The target is a putative dehydrogenase from Nocardia, possibly just one domain of it: MRAQPTALEWVDWDGCAVDSELAMVRRLGRRLGYVVVSPPEESRLGPVELVRVLDVDAVIVPSPGHLHALTVDLLMHLVDVESV

The starting binder was a 126-residue nanobody: QVQLVESGGALVQPGGSLRLSCAASGFTFSSYTMRWYRQAPGKEREWVAAIRRIRREPTYEDSVKGRFTISRDDARNTVYLQMNSLKPEDTAVYYCAASGLYWDSSSRNYRDDEHWGQGTQVTVSS

The target site combines hydrophobic side chains (L32, V72, M76, V79, V81) with acidic ones (D57, D73, D80, E82). At the start, binder arginines in CDR1 and CDR2 paired with several of those acids, while CDR3 covered the helical surface around target M76. Numbering runs sequentially along each chain and follows no antibody scheme.

All structures and binding outcomes here were computed, with no affinity measurements behind them. A script made each candidate by mutating the best design so far, called the template.

## Candidate 1

R56Y+S99N+Y110N was predicted to bind worse than the starting design. It could not be placed reliably, so only the old contacts offer clues. Binder R56 had paired with target D57, S99 had hydrogen-bonded to target E82, and Y110 had covered target A69, V72, D73 and M76.

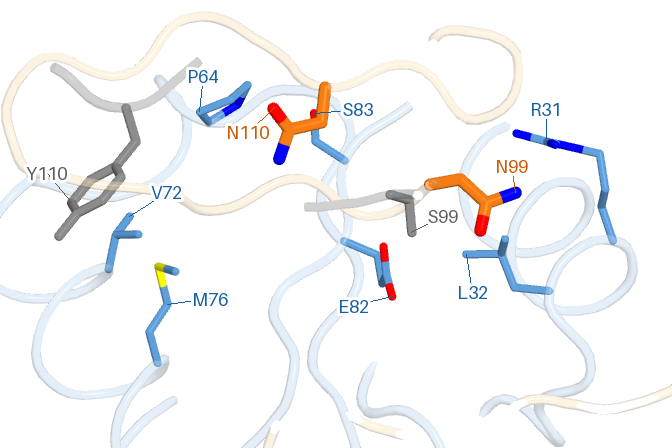
Y110N and S99N, laid onto the template's pose near target V72, M76 and E82, with old side chains gray, new ones orange and target residues blue. These views use one predicted model apiece and draw its polar contacts as dashes; the description keeps to bonds found in a majority of the models.

## Candidate 2

T59S+S99G+W103L was disfavored by the calculation, and its pose was uncertain. Each mutation shrank a side chain that had touched the target, at P5, E82 and A69 respectively. Glycine, for example, has no hydroxyl to offer target E82.

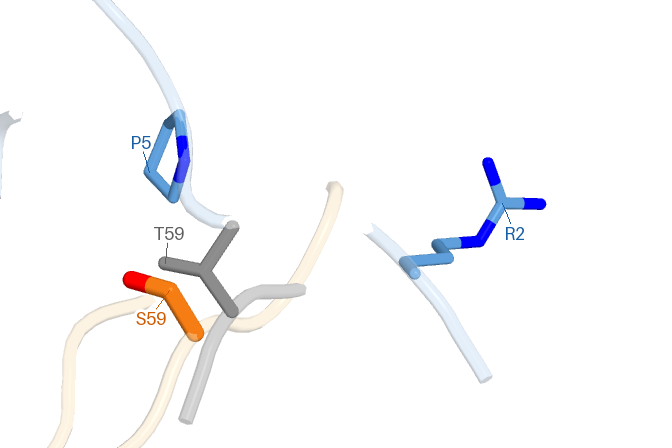
T59S beside target R2 and P5.

## Candidate 3

With T33R+D112F, predicted binding was reduced. Binder T33 had hydrogen-bonded to target D80, and D112 had rested against target S83. The larger replacements may have crowded this strand, though no dependable pose emerged to show it.

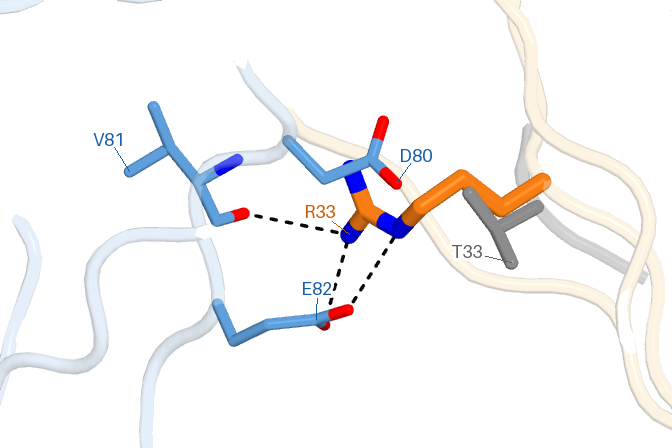
T33R near target D80, V81 and E82.

## Candidate 4

N109M+Y110N was a poorer predicted binder, with no clear placement. Binder N109 had only grazed the target, whereas Y110 had provided broad packing and a hydrogen bond to target D73. Losing that ring is the likelier cause, although it was not tested alone.

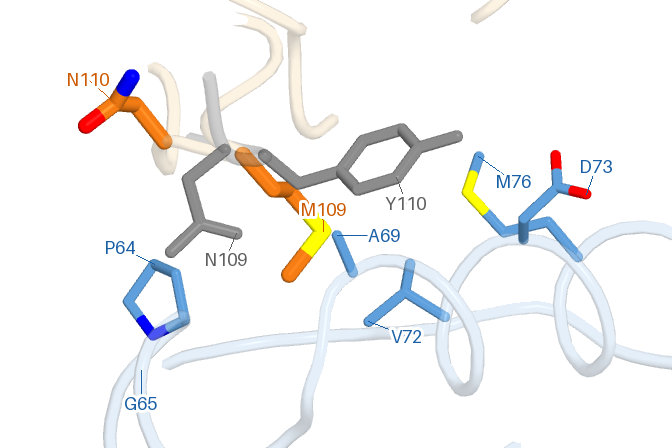
Y110N and N109M near target G65, A69, V72, D73 and M76.

## Candidate 5

T59S+D112N was predicted to bind better and became the template. Binder S59 still touched target P5, while N112 added a hydrogen bond to the backbone of target S83. An amide can donate a hydrogen bond where a carboxylate cannot, which may explain the pair's advantage despite binder E57 now lying near the like-charged target D57.

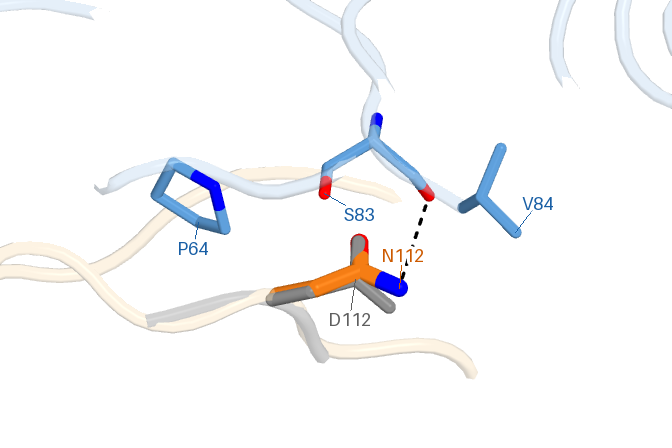
D112N beside target P64, S83 and V84.

## Candidate 6

R35W+I54V+Y110W was predicted to impair binding. Binder W110 still covered the helix, but V54 lost steady contact with target L78 and V79. Binder W35 touched target L32 without arginine's hydrogen bonds or its salt bridge to target E82, and binder R52 lost its bridge to target D80. Aromatic bulk apparently did not repay these losses.

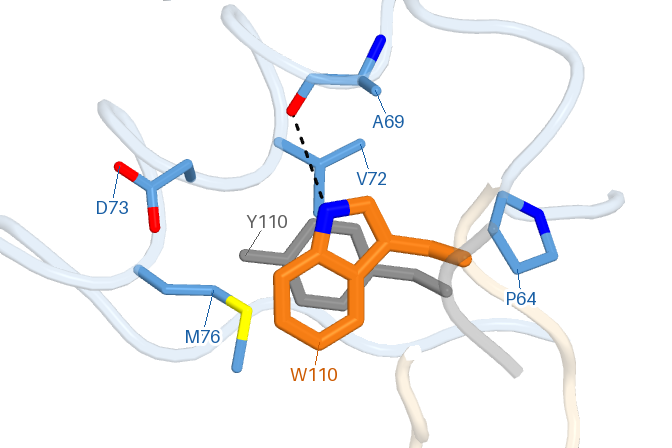
Y110W among target P64, A69, V72, D73 and M76.

## Candidate 7

The calculation favored R52H+S99T, and both mutations were carried forward. Binder H52 exchanged arginine's salt bridges to target D57 and D80 for packing against target Y34 and D80, plus a hydrogen bond to the latter. Binder T99 preserved the hydrogen bond to target E82. The compact ring may have fitted well because binder R56 took over pairing with target D57.

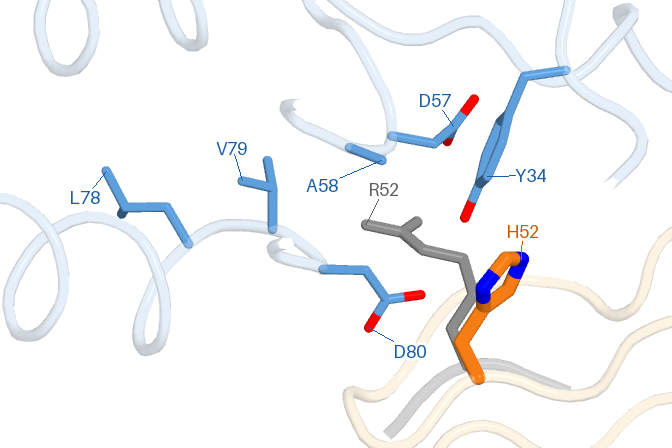
R52H near target Y34, D57 and D80.

## Candidate 8

I54H+S59T reduced predicted binding. Binder I54 had leaned on target V79, and histidine added hydrogen bonds to the backbone of target M76 and V79. Binder T59 stayed against target P5, but W103 lost contact with target A69. Burying a polar ring costs its interactions with water, which may have outweighed the new bonds.

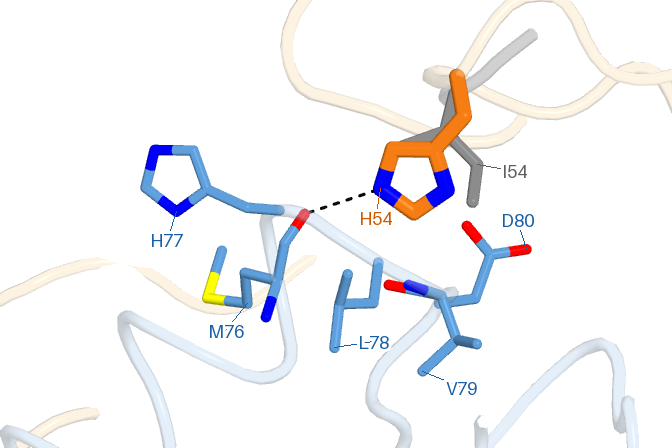
I54H beside target M76, V79 and D80.

## Candidate 9

R53Y+I54N+S59I was predicted to bind far worse and gave no trustworthy pose. Binder R53 had hydrogen-bonded to the backbone of target M76 and V79 while pairing with target D80, a combination tyrosine cannot reproduce. The other mutations may also have disturbed packing at target V79 and P5.

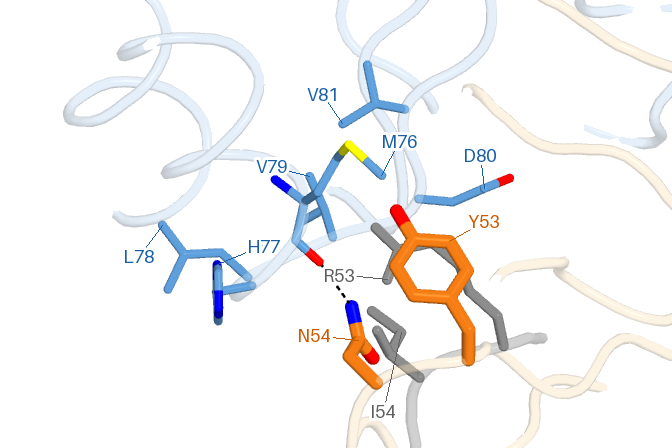
R53Y and I54N along target residues M76 to V81.

## Candidate 10

S105P+R108G+N109F improved predicted binding, making it the new template. Of the old residues, only binder N109 had even brushed the target, at G65, and none of the replacements made steady contact. The contacts do not explain the gain, though proline and glycine could have altered the shape of CDR3.

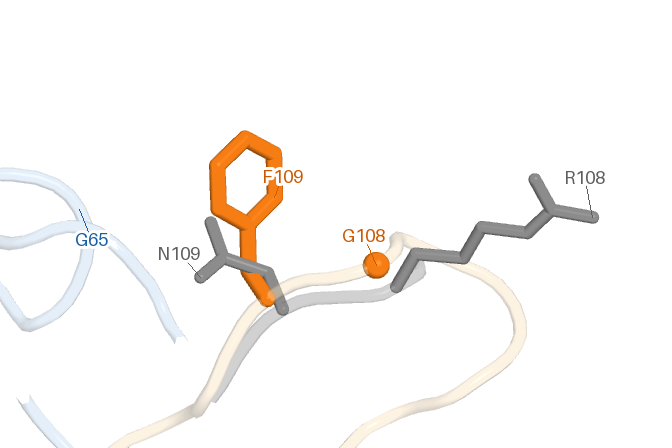
N109F and R108G with target G65.

## Candidate 11

I54H+R55N was strongly disfavored by the calculation. Binder H54 again added hydrogen bonds to the target backbone around V79, where isoleucine had simply packed. Position 55 made no steady contact before or after, while binder Y37 lost its packing against target R31. These changes do not readily explain so large a drop.

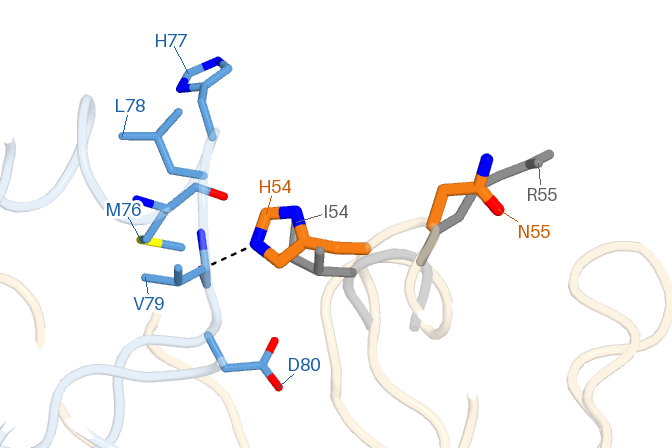
I54H and R55N with target M76, H77, L78 and V79.

## Candidate 12

I54H+S59T, now tried on the template from candidate 10, was a much poorer predicted binder. Binder H54 touched target D80 as well as V79, this time without backbone hydrogen bonds. Binder T59 kept its contact with target P5, and Y37 again stopped packing against target R31. Histidine may have shifted how the nanobody sat.

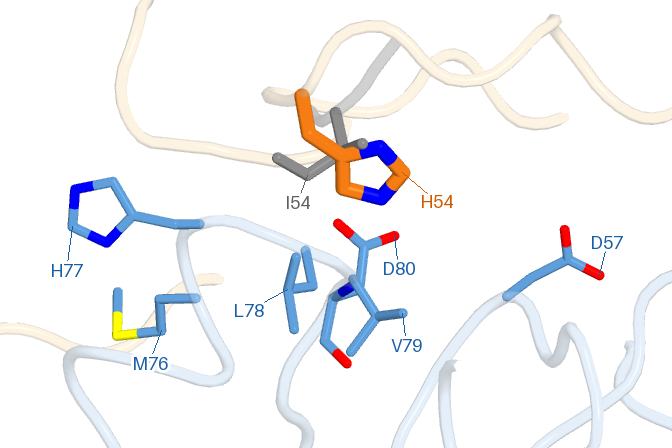
I54H near target D57, V79 and D80.

## Candidate 13

Predicted binding was reduced by S59T+G100V. Binder position 59 still touched target P5, and position 100 still had no steady partner. However, binder T99 lost its hydrogen bond to target E82, R35 its bond to target L32, and H52 its packing against target Y34. Replacing a flexible glycine may have displaced its neighbors.

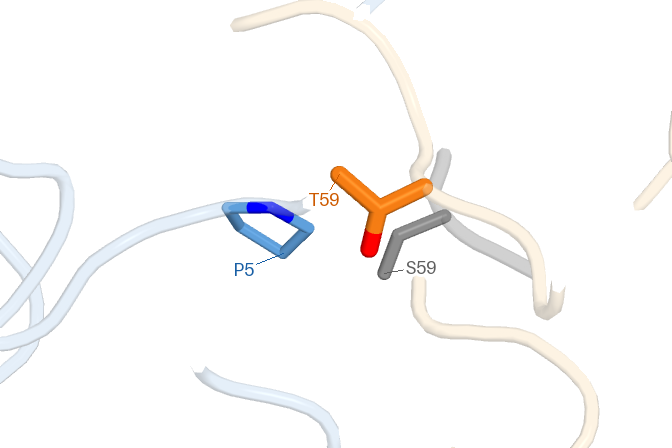
S59T beside target P5.

## Candidate 14

I54H+G100V was predicted to impair binding severely, leaving no reliable pose. The pair put a polar ring where isoleucine had met target V79 and restricted the CDR3 backbone. Both mutations had appeared in disfavored candidates, and their costs may have added up.

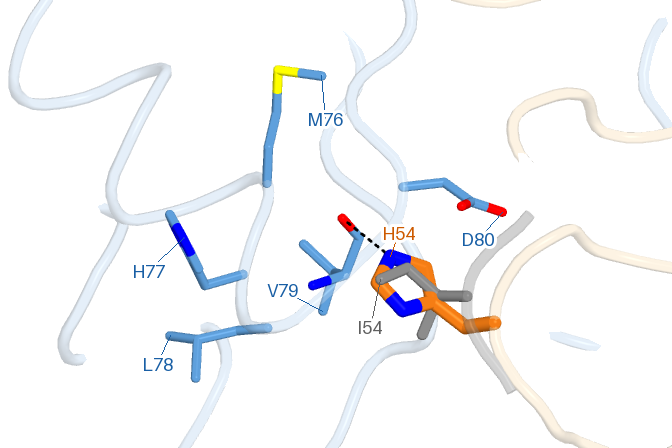
I54H alongside target residues M76 to D80.

## Candidate 15

F29V+S59T+R111K was predicted to bind far better and became the template. Little changed locally: binder position 29 had no steady contact, 59 stayed against target P5, and 111 still only skimmed target P64.

Elsewhere, binder R55 gained a salt bridge to target D57 and I54 reached target D80, while Y110 stopped packing against target A69 and M76. This suggests an indirect adjustment of the loops, which cannot be assigned to any one mutation.

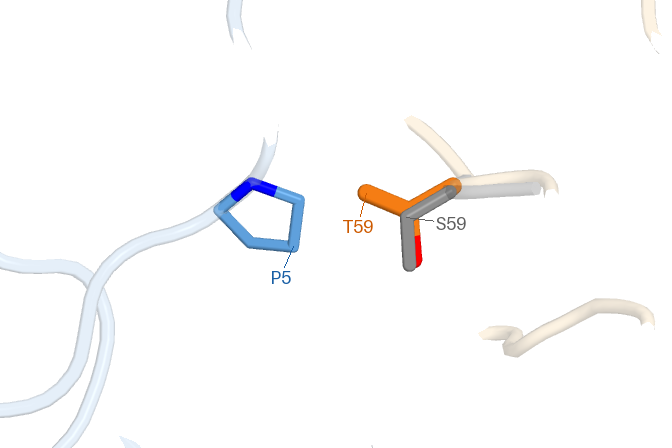
S59T next to target P5.

## Candidate 16

With H52R+I54R+N112S, predicted binding was greatly reduced. Binder R52 gained a salt bridge to target D57 while R55 lost its own, suggesting competition for one acid. Binder R54 stayed on target V79 and bonded to the backbone of target H77. The shorter binder S112 lost the hydrogen bond to target S83 and made only glancing contact.

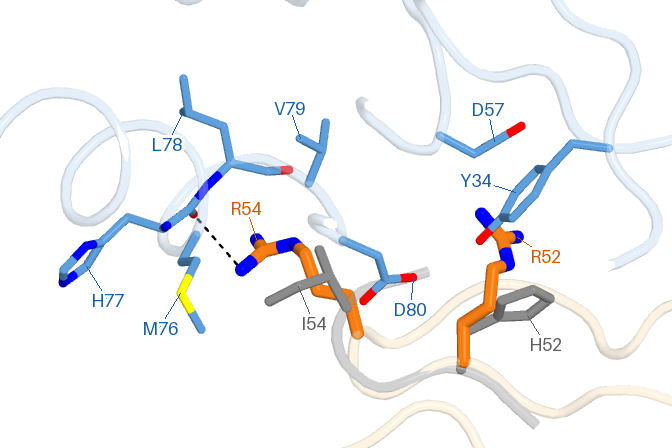
I54R and H52R near target Y34, D57, H77 and V79.

## Candidate 17

E57Q+N112H was a poorer predicted binder. Neutralizing binder E57 removed its salt bridge to target R2. Binder H112 kept the hydrogen bond to target S83 but not the packing, and R55 separated from target D57. The lost charge pairs are a plausible cause.

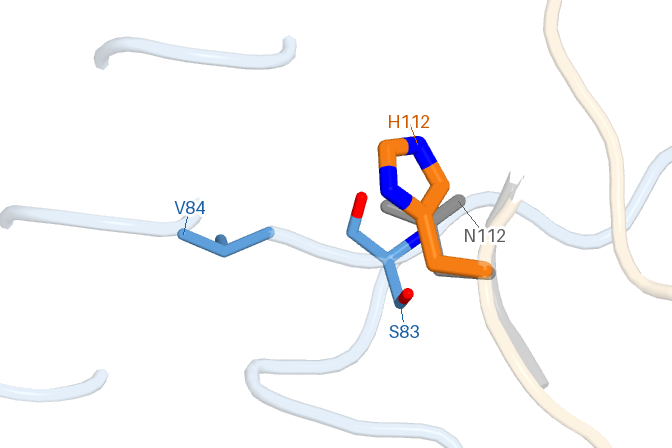
N112H beside target S83 and V84.

## Candidate 18

The calculation strongly disfavored L101K+N112W, and its placement was unresolved. Binder L101 had nestled among target P64, M76 and V81, a nonpolar setting that probably suits lysine's charge badly. Tryptophan may also have been too large for the spot where binder N112 had met target S83.

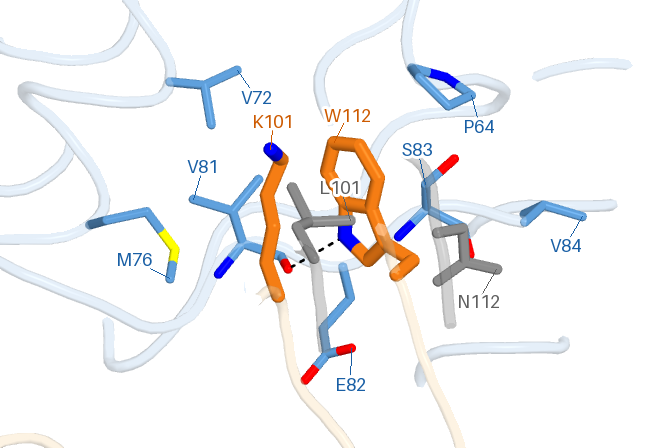
L101K and N112W near target P64, M76, V81 and S83.

## The resulting design

Candidate 15 was the best overall and was predicted to bind far better than the start. It carried F29V+R52H+S99T+S105P+R108G+N109F+R111K+D112N, with position 59 back at its original threonine, and its interface was modelled with confidence.

Its sequence was: QVQLVESGGALVQPGGSLRLSCAASGFTVSSYTMRWYRQAPGKEREWVAAIHRIRREPTYEDSVKGRFTISRDDARNTVYLQMNSLKPEDTAVYYCAATGLYWDPSSGFYKNDEHWGQGTQVTVSS

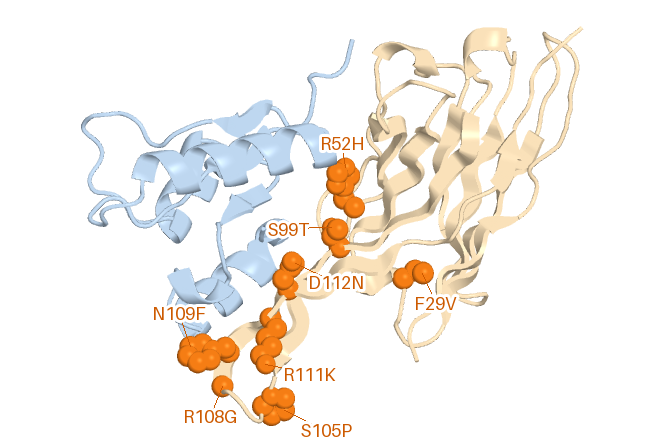
The final complex, with the target pale blue, the binder pale orange and side chains that differ from the start as orange spheres.

## What this target wants from a binder

The predictions favor matching the target's charges site by site. In the final model, binder R35, R53 and R55 paired with target E82, D80 and D57 respectively, while binder E57 and E114 paired with target R2 and R31. Binder R35 and R53 also hydrogen-bonded to the target backbone, a double role that suits arginine.

For packing, they favor aliphatic side chains at binder I54, against target V79, and at binder L101, among target P64, M76 and V81. Aromatic residues covered the surrounding surface: binder Y37 and W47 lay along target R31 to G33, binder H52 met target Y34, and binder W103 and Y110 lay along target A69 to D73.

Compact polar residues are favored along the target's final strand, with a hydroxyl at binder 99 for target E82 and an amide at binder 112 for the backbone of target S83. Either serine or threonine could serve at binder 59, beside target P5.

The predictions argue against replacing binder I54 or R53, putting a charge at 101, shrinking Y110, placing valine at 100 or adding bulk at 112. Because mutations always came in groups, each of these preferences is an inference. Extra hydrogen bonds did not guarantee better predicted binding, and some gains came with almost no change in the mutated residues' own contacts, so positions that support the loops also deserve exploring.